# Nanobody variants against a Clostridium helix-turn-helix protein

The target was a sigma factor-like helix-turn-helix DNA-binding protein from Clostridium.

Target sequence, possibly a single domain of the protein: MNNTAKRIKKYKELKADIVDIDIRLEDKEDKQLLEVRRAKELEVRRIENALTVLTDPHKEIIEEVLINNRNYSYMQERLNLSYSRVKQLEGIALKKMQKYLP

Starting nanobody, numbered sequentially along the chain: EVQLVESGGGLVQPGRSLTLSCAASGFNVSENTMGWYRQAPGKQRELVAAIYDRVIRYADSVKGRFTISRDNAKNSIYLQMNSLRPEDTALYYCAARLVFGPSKSYWGQGTQVTVSS

Modelled complex:
Amino acid sequence: MNNTAKRIKKYKELKADIVDIDIRLEDKEDKQLLEVRRAKELEVRRIENALTVLTDPHKEIIEEVLINNRNYSYMQERLNLSYSRVKQLEGIALKKMQKYLP
Amino acid sequence: EVQLVESGGGLVQPGRSLTLSCAASGFNVSENTMGWYRQAPGKQRELVAAIYDRVIRYADSVKGRFTISRDNAKNSIYLQMNSLRPEDTALYYCAARLVFGPSKSYWGQGTQVTVSS
């Protein structure tokens, strides 16, 4: 899996980590934890910004497959496309996003 | 200027429901961690529920009974409290922690929920 796809797959995990960090910071101030929190928030914003350059069906493929962990057969059925065509569109989408996720 | 205003508290019988509301101004609830906390007399303030985007956390004592939600258009969060028990009696606070800005939490003044026969 390419590096761009790996980063996008972390989107939900990053958001869950931020919630947990915020709960911990409410109990005890922690400078190092705050820096970790800010780094995760920046990564979330980079992913969201990179998504804005896509239109459907590229955007929908990235969101459902990489963020929501749907399998490719779900997207094939939803878009009425072959597996190879879904993979091709995913590749195009990842290439477009890569510029904003260096 | 950051403000949080809670409403919807009251006196209810055990087993009944209440909905709390928190209207926020000065920031977007959709971009920040929002939460409900409660404090009973003589006890420490405790987390009830927190929400950031689609990520939600609940205290074990309220799971299955309470639901946190957010309305971005009204810049508000809510707490639906079902199957209320006397031990849920507390002053309930809305809280926010902003990603950008001062490294601190913002709190409302609280709304009282009393569960009694």
């Amino acid at each position: 899996m390419n590096n761009t796809a790996k980063r996008i797959k972390k989107y939900k995990e990053l958001k869950a980590d931020i919630v947990d960090i915020d709960i911990r910071l409410e109990d005890k101030e922690d400078k190092q934890l705050l820096e970790v929190r800010r780094a995760k928030e920046l990564e979330v914003r980079r992913i969201e910004n990179a998504l804005t350059v896509l239109t459907d069906p590229h955007k929908e493929i990235i969101e459902e497959v990489l963020i929501n962990n749907r399998n490719y057969s779900y997207m094939q059925e939803r878009l009425n496309l072959s597996y190879s065509r879904v993979k091709q569109l995913e590749g195009i989408a990842l290439k477009k996003m890569q510029k904003y996720l260096p | 200027e950051v403000q949080l205003v809670e409403s919807g508290g009251g006196l209810v019988q055990p087993g009944r429901s209440l909905t709390l509301s928190c209207a926020a101004s000065g920031f977007n609830v959709s971009e920040n961690t929002m939460g409900w906390y409660r404090q009973a007399p003589g006890k420490q303030r405790e987390l009830v529920a927190a929400i950031y985007d689609r990520v939600i956390r609940y205290a074990d004592s309220v799971k299955g009974r309470f639901t946190i939600s957010r309305d971005n258009a009204k810049n508000s969060i809510y707490l639906q409290m079902n199957s209320l028990r006397p031990e849920d009696t507390a002053l309930y606070y809305c809280a926010a922690r902003l990603v950008f800005g001062p490294s601190k939490s913002y709190w409302g003044q609280g709304t009282q929920v009393t569960v009694s026969s």

All the structures were predicted, and every change in binding was a computational model's assessment of them, with nothing measured.

1. The first round changed the nanobody's aspartate 53 to tyrosine, in CDR2, and the variant came out behind the starting design in the prediction. Asp53 had rested against the target's Lys15 and formed a salt bridge with it. With tyrosine there, the model could not place the nanobody with confidence, so there were no new contacts to interpret. Losing the charge pair and having to fit a bulky ring were both plausible costs. The starting design remained the running best.

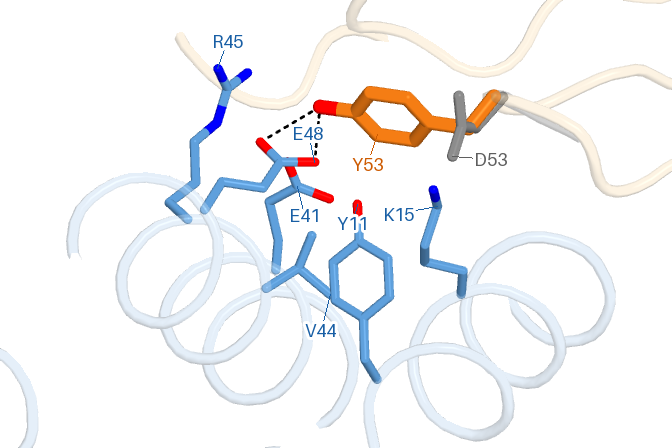
Aspartate 53 to tyrosine, with the old side chain in gray, the new one in orange and target residues including Tyr11, Lys15 and Glu48 in blue. Only one of the repeated predictions is pictured each time, with dashes for its possible hydrogen bonds; the text counts only contacts that most of the models share.

2. Changing glutamate 31 to arginine, in CDR1, made the modelled interaction much stronger. Glu31 had made no consistent contact, whereas Arg31 formed salt bridges with Glu41 and Glu48 along a target helix. The charge reversal probably turned a poor match for those acidic residues into an attraction, enough to outweigh the target's positive Arg45 nearby. CDR3 also gained contacts: the backbone of Val99 hydrogen-bonded to the target's Arg38, and Phe100 settled against its Arg38 and Leu42. The substitution was carried forward in the new running best.

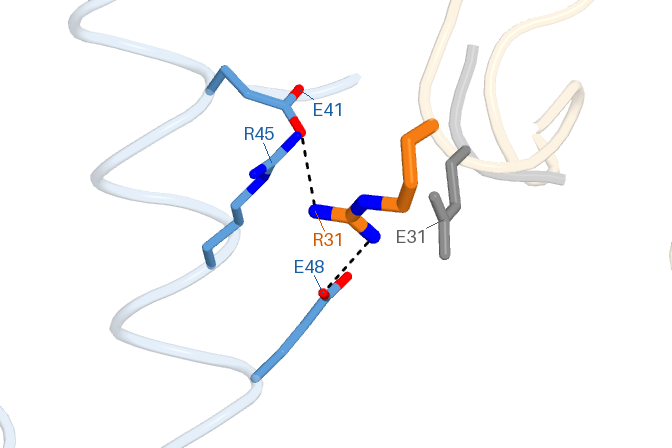
Glutamate 31 to arginine, shown with the target's Glu41, Arg45 and Glu48.

3. In CDR3, the substitution of arginine 97 to tryptophan was predicted to impair binding severely. In the running best, Arg97 lay against the target's Leu25, hydrogen-bonded to that residue's backbone and made a salt bridge with the neighbouring Glu26. The variant had no reliable binding geometry. A rigid, neutral ring was presumably a poor stand-in for a flexible, positive side chain on this acidic stretch of helix, and Arg97 was kept.

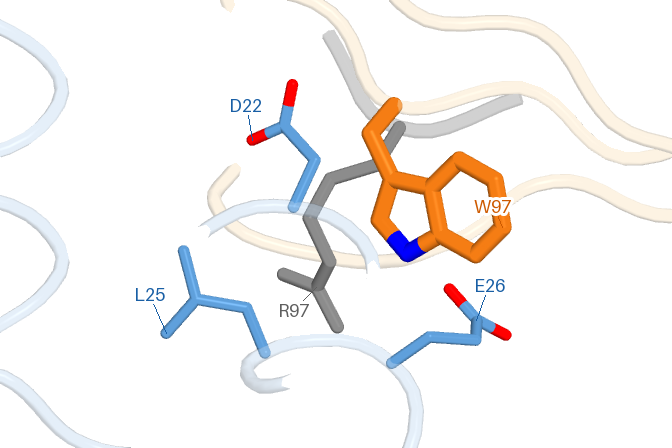
Arginine 97 to tryptophan, overlaid on the earlier design's pose beside the target's Asp22, Leu25 and Glu26.

4. Taking arginine 97 to glycine left the nanobody far less likely to bind, by the model. Glycine has no side chain with which to reach the target's Leu25 or Glu26, and the predicted complex was too uncertain to read. Since removing the side chain was also very costly, crowding alone seemed an unlikely explanation for the sensitivity of this position. Arginine's own interactions probably mattered, and the running best stood.

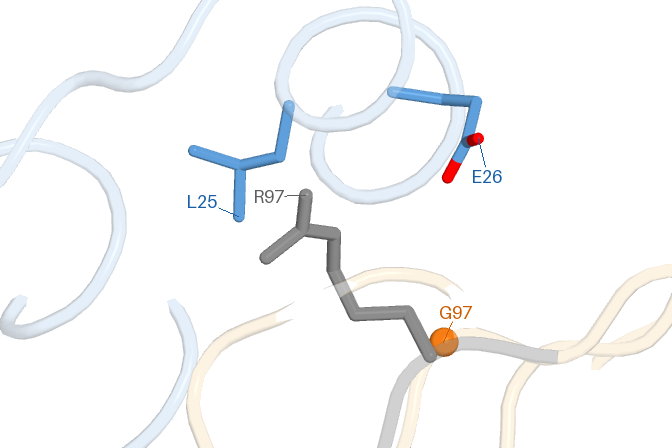
Arginine 97 to glycine, superimposed on the earlier design's pose with the target's Leu25 and Glu26.

5. With aspartate 53 to tryptophan, the modelled interaction got weaker than in the running best. The indole spread over the target's Tyr11, Lys12, Lys15 and Ile67, and the nanobody's Arg54 gained a hydrogen bond to target Asn68. However, the salt bridge to Lys15 was gone, the nanobody's Arg57 came away from target Val19, and CDR3 lost the contacts with target Arg38 that it had gained in round 2. The wider footprint at position 53 apparently did not repay these losses, so aspartate stayed.

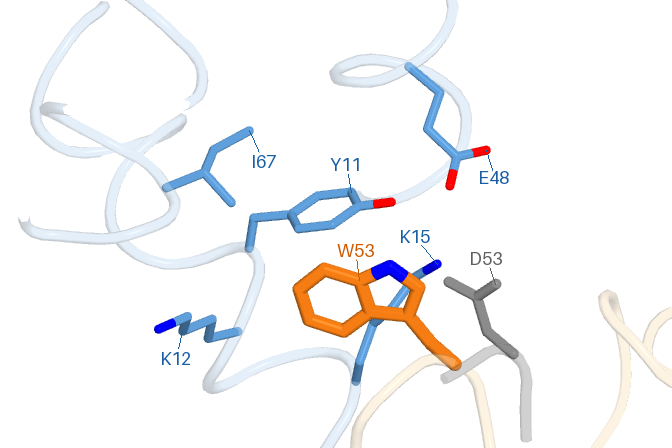
Aspartate 53 to tryptophan among the target's Tyr11, Lys12, Lys15, Glu48 and Ile67.

6. This round changed phenylalanine 100 to valine, in CDR3, and predicted binding was essentially unchanged. The phenyl ring had lain against the target's Arg38, Glu41 and Leu42, while the shorter valine found no lasting partner. Elsewhere on the nanobody, Ser103 picked up target Leu34, Tyr52 lost its hydrogen bond to target Glu41, Val99 lost its packing on that same residue, and Trp107 drew back from target Glu26. The contacts did not explain why these losses cost so little. The running best kept Phe100.

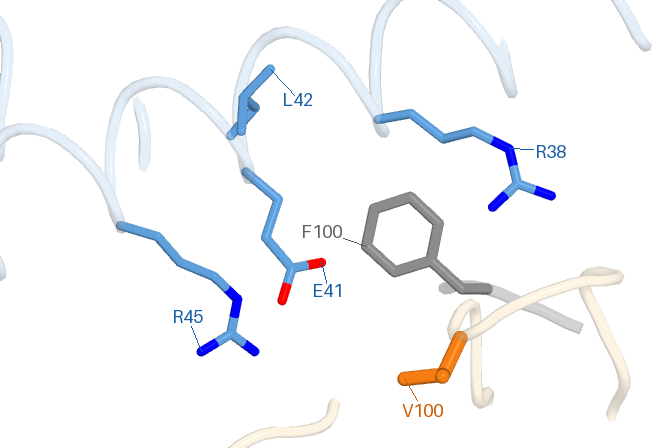
Phenylalanine 100 to valine, with the target's Arg38, Glu41, Leu42 and Arg45.

7. The substitution of arginine 97 to leucine came out far behind in the prediction and was dropped. Leucine could in principle mimic the hydrocarbon part of arginine against the target's Leu25, but its side chain could supply neither the hydrogen bond nor the salt bridge. No trustworthy pose emerged, which suggested that hydrophobic character was not enough here.

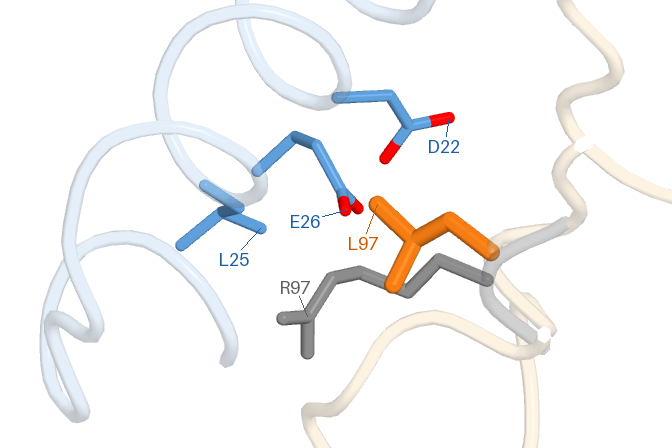
Arginine 97 to leucine, placed on the earlier design's pose near the target's Asp22, Leu25 and Glu26.

8. Back in CDR2, changing arginine 54 to aspartate was predicted to improve binding. Arg54 had no stable contact in the running best, but Asp54 formed a salt bridge with the target's Lys15, alongside the one from the nanobody's Asp53. Replacing a positive charge near a lysine with a negative one was the likely benefit. The gain came even though the nanobody's Arg97 lost its salt bridge to target Glu26 in this model. The design carrying Arg31 and Asp54 became the running best.

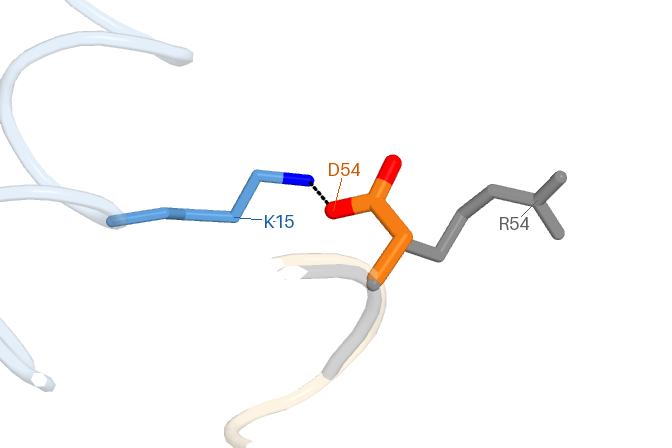
Arginine 54 to aspartate, drawn with the target's Lys15.

9. On that background, aspartate 53 to phenylalanine made the nanobody less likely to bind, by the model. The ring touched the target's Lys15 and Glu48, removing an awkward approach between aspartate and Glu48 but also the salt bridge to Lys15. Target Glu41 lost its polar links to the nanobody's Arg31 and Tyr52, and Phe100 left target Arg38. Arg97 regained its bridge to target Glu26 and Ser103 met target Leu34, evidently without compensating. Asp53 appeared useful even with another aspartate next door, and it was retained.

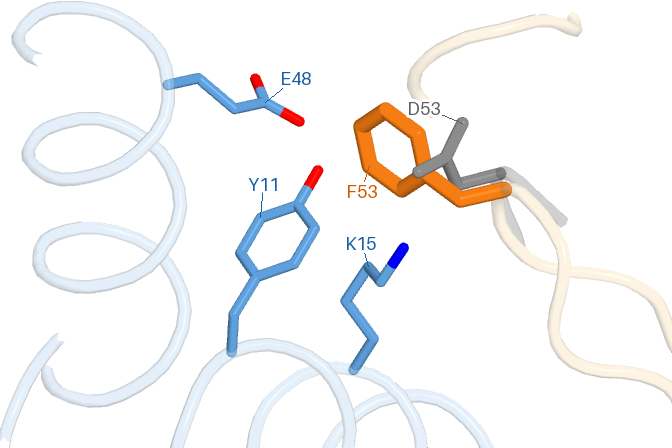
Aspartate 53 to phenylalanine, alongside the target's Tyr11, Lys15 and Glu48.

10. Changing arginine 31 to asparagine weakened the modelled interaction. The shorter, neutral side chain made no persistent contact, giving up the salt bridges to the target's Glu41 and Glu48. The nanobody's Phe100 also parted from target Arg38 and Leu42, and its Trp107 from target Glu26, although Arg97 and Ser103 made the same gains as in the previous round. This suggested that arginine contributed an attraction of its own, beyond simply removing the original glutamate. Arg31 stayed in the running best.

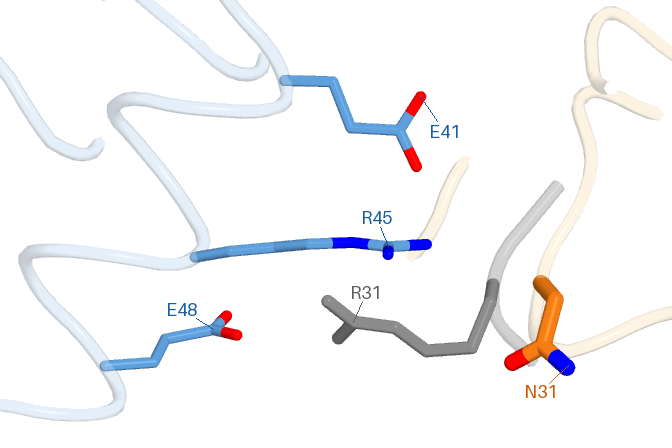
Arginine 31 to asparagine, with the target's Glu41, Arg45 and Glu48.

11. Near the end of CDR3, serine 105 to glycine came out about level with the running best in the prediction. Serine had hydrogen-bonded to the target's Glu26, which glycine only grazed. That glutamate instead gained a salt bridge from the nanobody's Arg97 and a hydrogen bond from its framework residue Trp107, so other partners may have covered for the missing hydroxyl. The substitution was not carried forward.

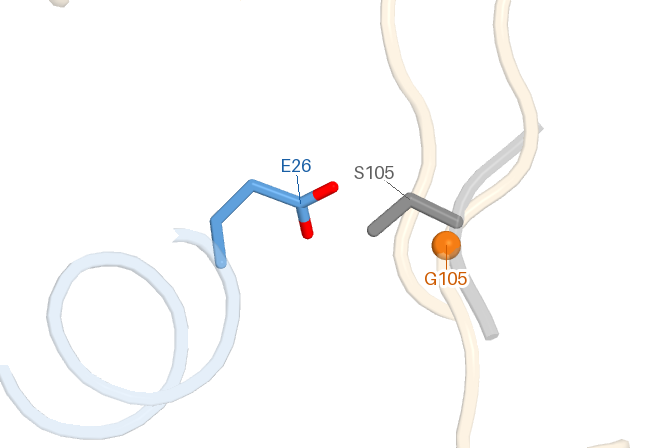
Serine 105 to glycine, next to the target's Glu26.

12. The modelled interaction became much weaker when CDR2 was changed from tyrosine 52 to glutamate. Tyr52 had covered the target's Lys15, Ile18 and Val19 while hydrogen-bonding to its Glu41. The variant could not be positioned confidently, so any explanation rested on the earlier structure. Glutamate would have removed the aromatic surface from a largely hydrophobic patch and put a negative charge near the target's Asp22 and Glu41. Tyrosine was kept.

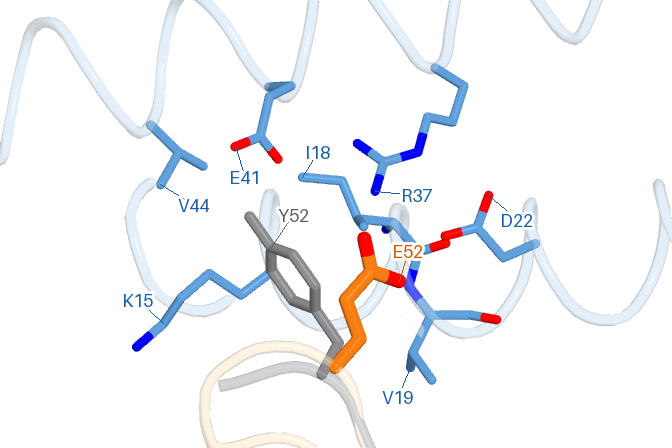
Tyrosine 52 to glutamate, overlaid on the earlier design's pose with target residues including Lys15, Ile18, Val19, Asp22 and Glu41.

13. With lysine 104 to threonine, in CDR3, the variant came out ahead in the prediction. Lys104 had not engaged the target steadily, whereas Thr104 sat against target Leu34. The nanobody's Val99 also reached Leu34, and its Arg97 lay against target Glu26 with the salt bridge restored. In exchange, Val99 left target Glu41 and the Gly101 backbone lost a hydrogen bond to target Arg38. Threonine's methyl group probably suited the leucine, and shedding a positive charge near Arg38 may have helped. Thr104 joined Arg31 and Asp54 in the running best.

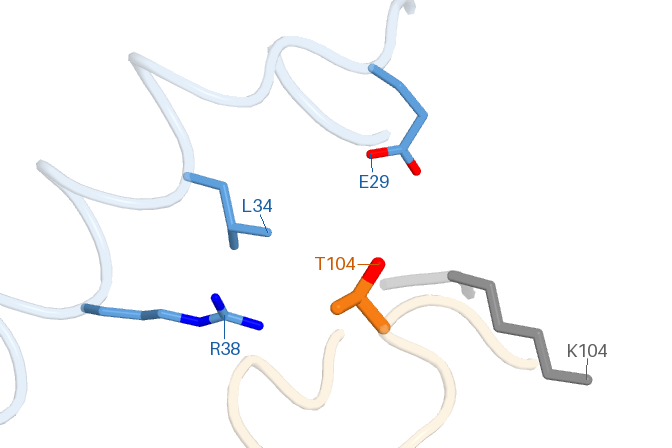
Lysine 104 to threonine, shown with the target's Glu29, Leu34 and Arg38.

14. Substituting arginine 97 to asparagine was predicted to impair binding greatly. By now Arg97 stretched across the target's Asp22, Leu25 and Glu26, with salt bridges to Glu26 and the loop residue Glu29. Asparagine could offer hydrogen bonds but probably lacked the reach and charge for this acidic cluster, and the model settled on no convincing arrangement. The running best was unchanged.

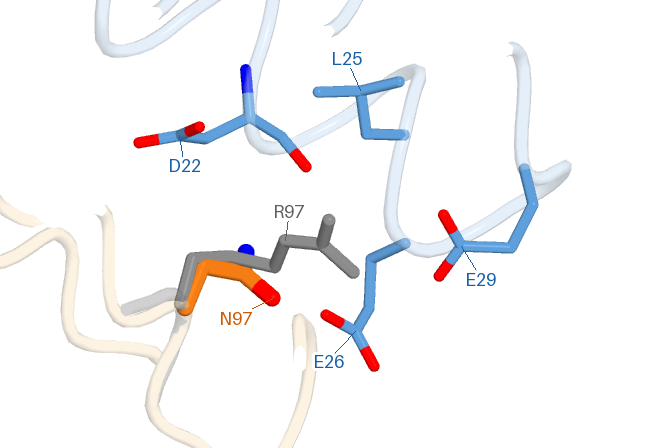
Arginine 97 to asparagine, superimposed on the earlier design's pose with the target's Asp22, Leu25, Glu26 and Glu29.

15. The change of arginine 97 to serine made binding far less likely, by the model. The placement of the nanobody was again uncertain. A small hydroxyl side chain could hardly have spanned the target's Glu26 and Glu29 as arginine had, which fitted the reading of the asparagine result. Serine was discarded.

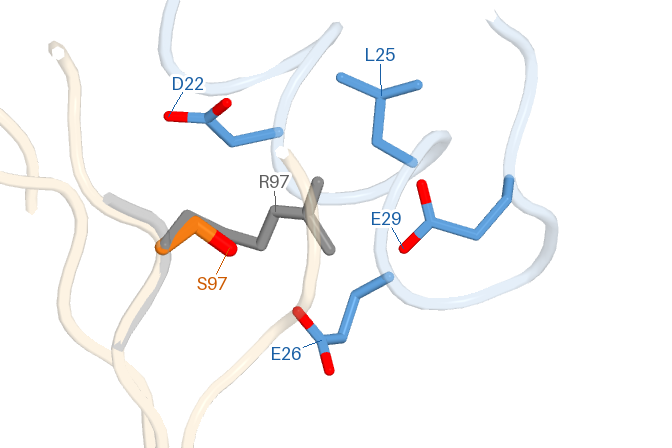
Arginine 97 to serine, laid over the earlier design's pose beside the target's Asp22, Leu25, Glu26 and Glu29.

16. Changing arginine 97 to histidine put the design far behind the running best in the prediction. This variant did give an interpretable structure: His97 touched the target's Asp22 and Glu26, but missed Leu25 and formed no salt bridge. Further along CDR3, Phe100 lost its packing on the target's Arg38, Glu41 and Leu42. Histidine is shorter than arginine and mostly uncharged at neutral pH, so a lack of reach and positive charge could account for every replacement tried here. Arg97 was retained.

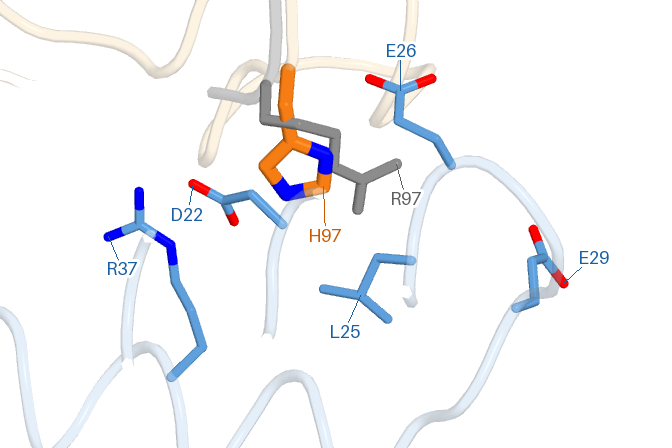
Arginine 97 to histidine, with the target's Asp22, Leu25, Glu26, Glu29 and Arg37.

The best design overall came from round 13 and combined glutamate 31 to arginine, arginine 54 to aspartate and lysine 104 to threonine. Its interface was modelled with confidence, and its predicted binding was far stronger than that of the starting nanobody.

Final sequence: EVQLVESGGGLVQPGRSLTLSCAASGFNVSRNTMGWYRQAPGKQRELVAAIYDDVIRYADSVKGRFTISRDNAKNSIYLQMNSLRPEDTALYYCAARLVFGPSTSYWGQGTQVTVSS

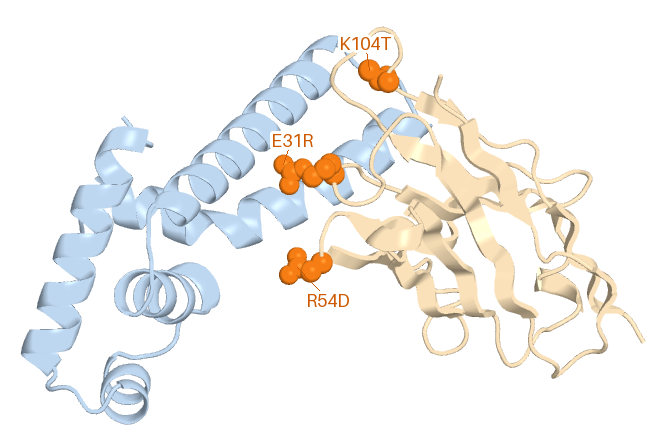
The whole final complex, with the target in pale blue, the nanobody in pale orange and the side chains that differ from the start as orange spheres.

The predictions favored a binder that matched this target's charges patch by patch. That meant arginine at nanobody position 97 for the acidic cluster around target Glu26 and Glu29, arginine at 31 for target Glu41 and Glu48, and aspartates at 53 and 54 for target Lys15. They also favored tyrosine at 52 over target Ile18 and Val19, and a small, uncharged threonine at 104 beside target Leu34. The nanobody's Thr33, Tyr37, Leu47, Ala50, Val55, Arg57 and Trp107 lined the target helix from Lys15 to Glu26, but they were never varied, so their importance remained untested.

The changes to avoid, by the model, were replacing Arg97 with a neutral side chain of any size tried, putting glutamate at 52, trading Asp53 for an aromatic ring, and giving up the positive charge at 31. Positions 100 and 105 looked more forgiving, accepting valine and glycine respectively with little predicted effect.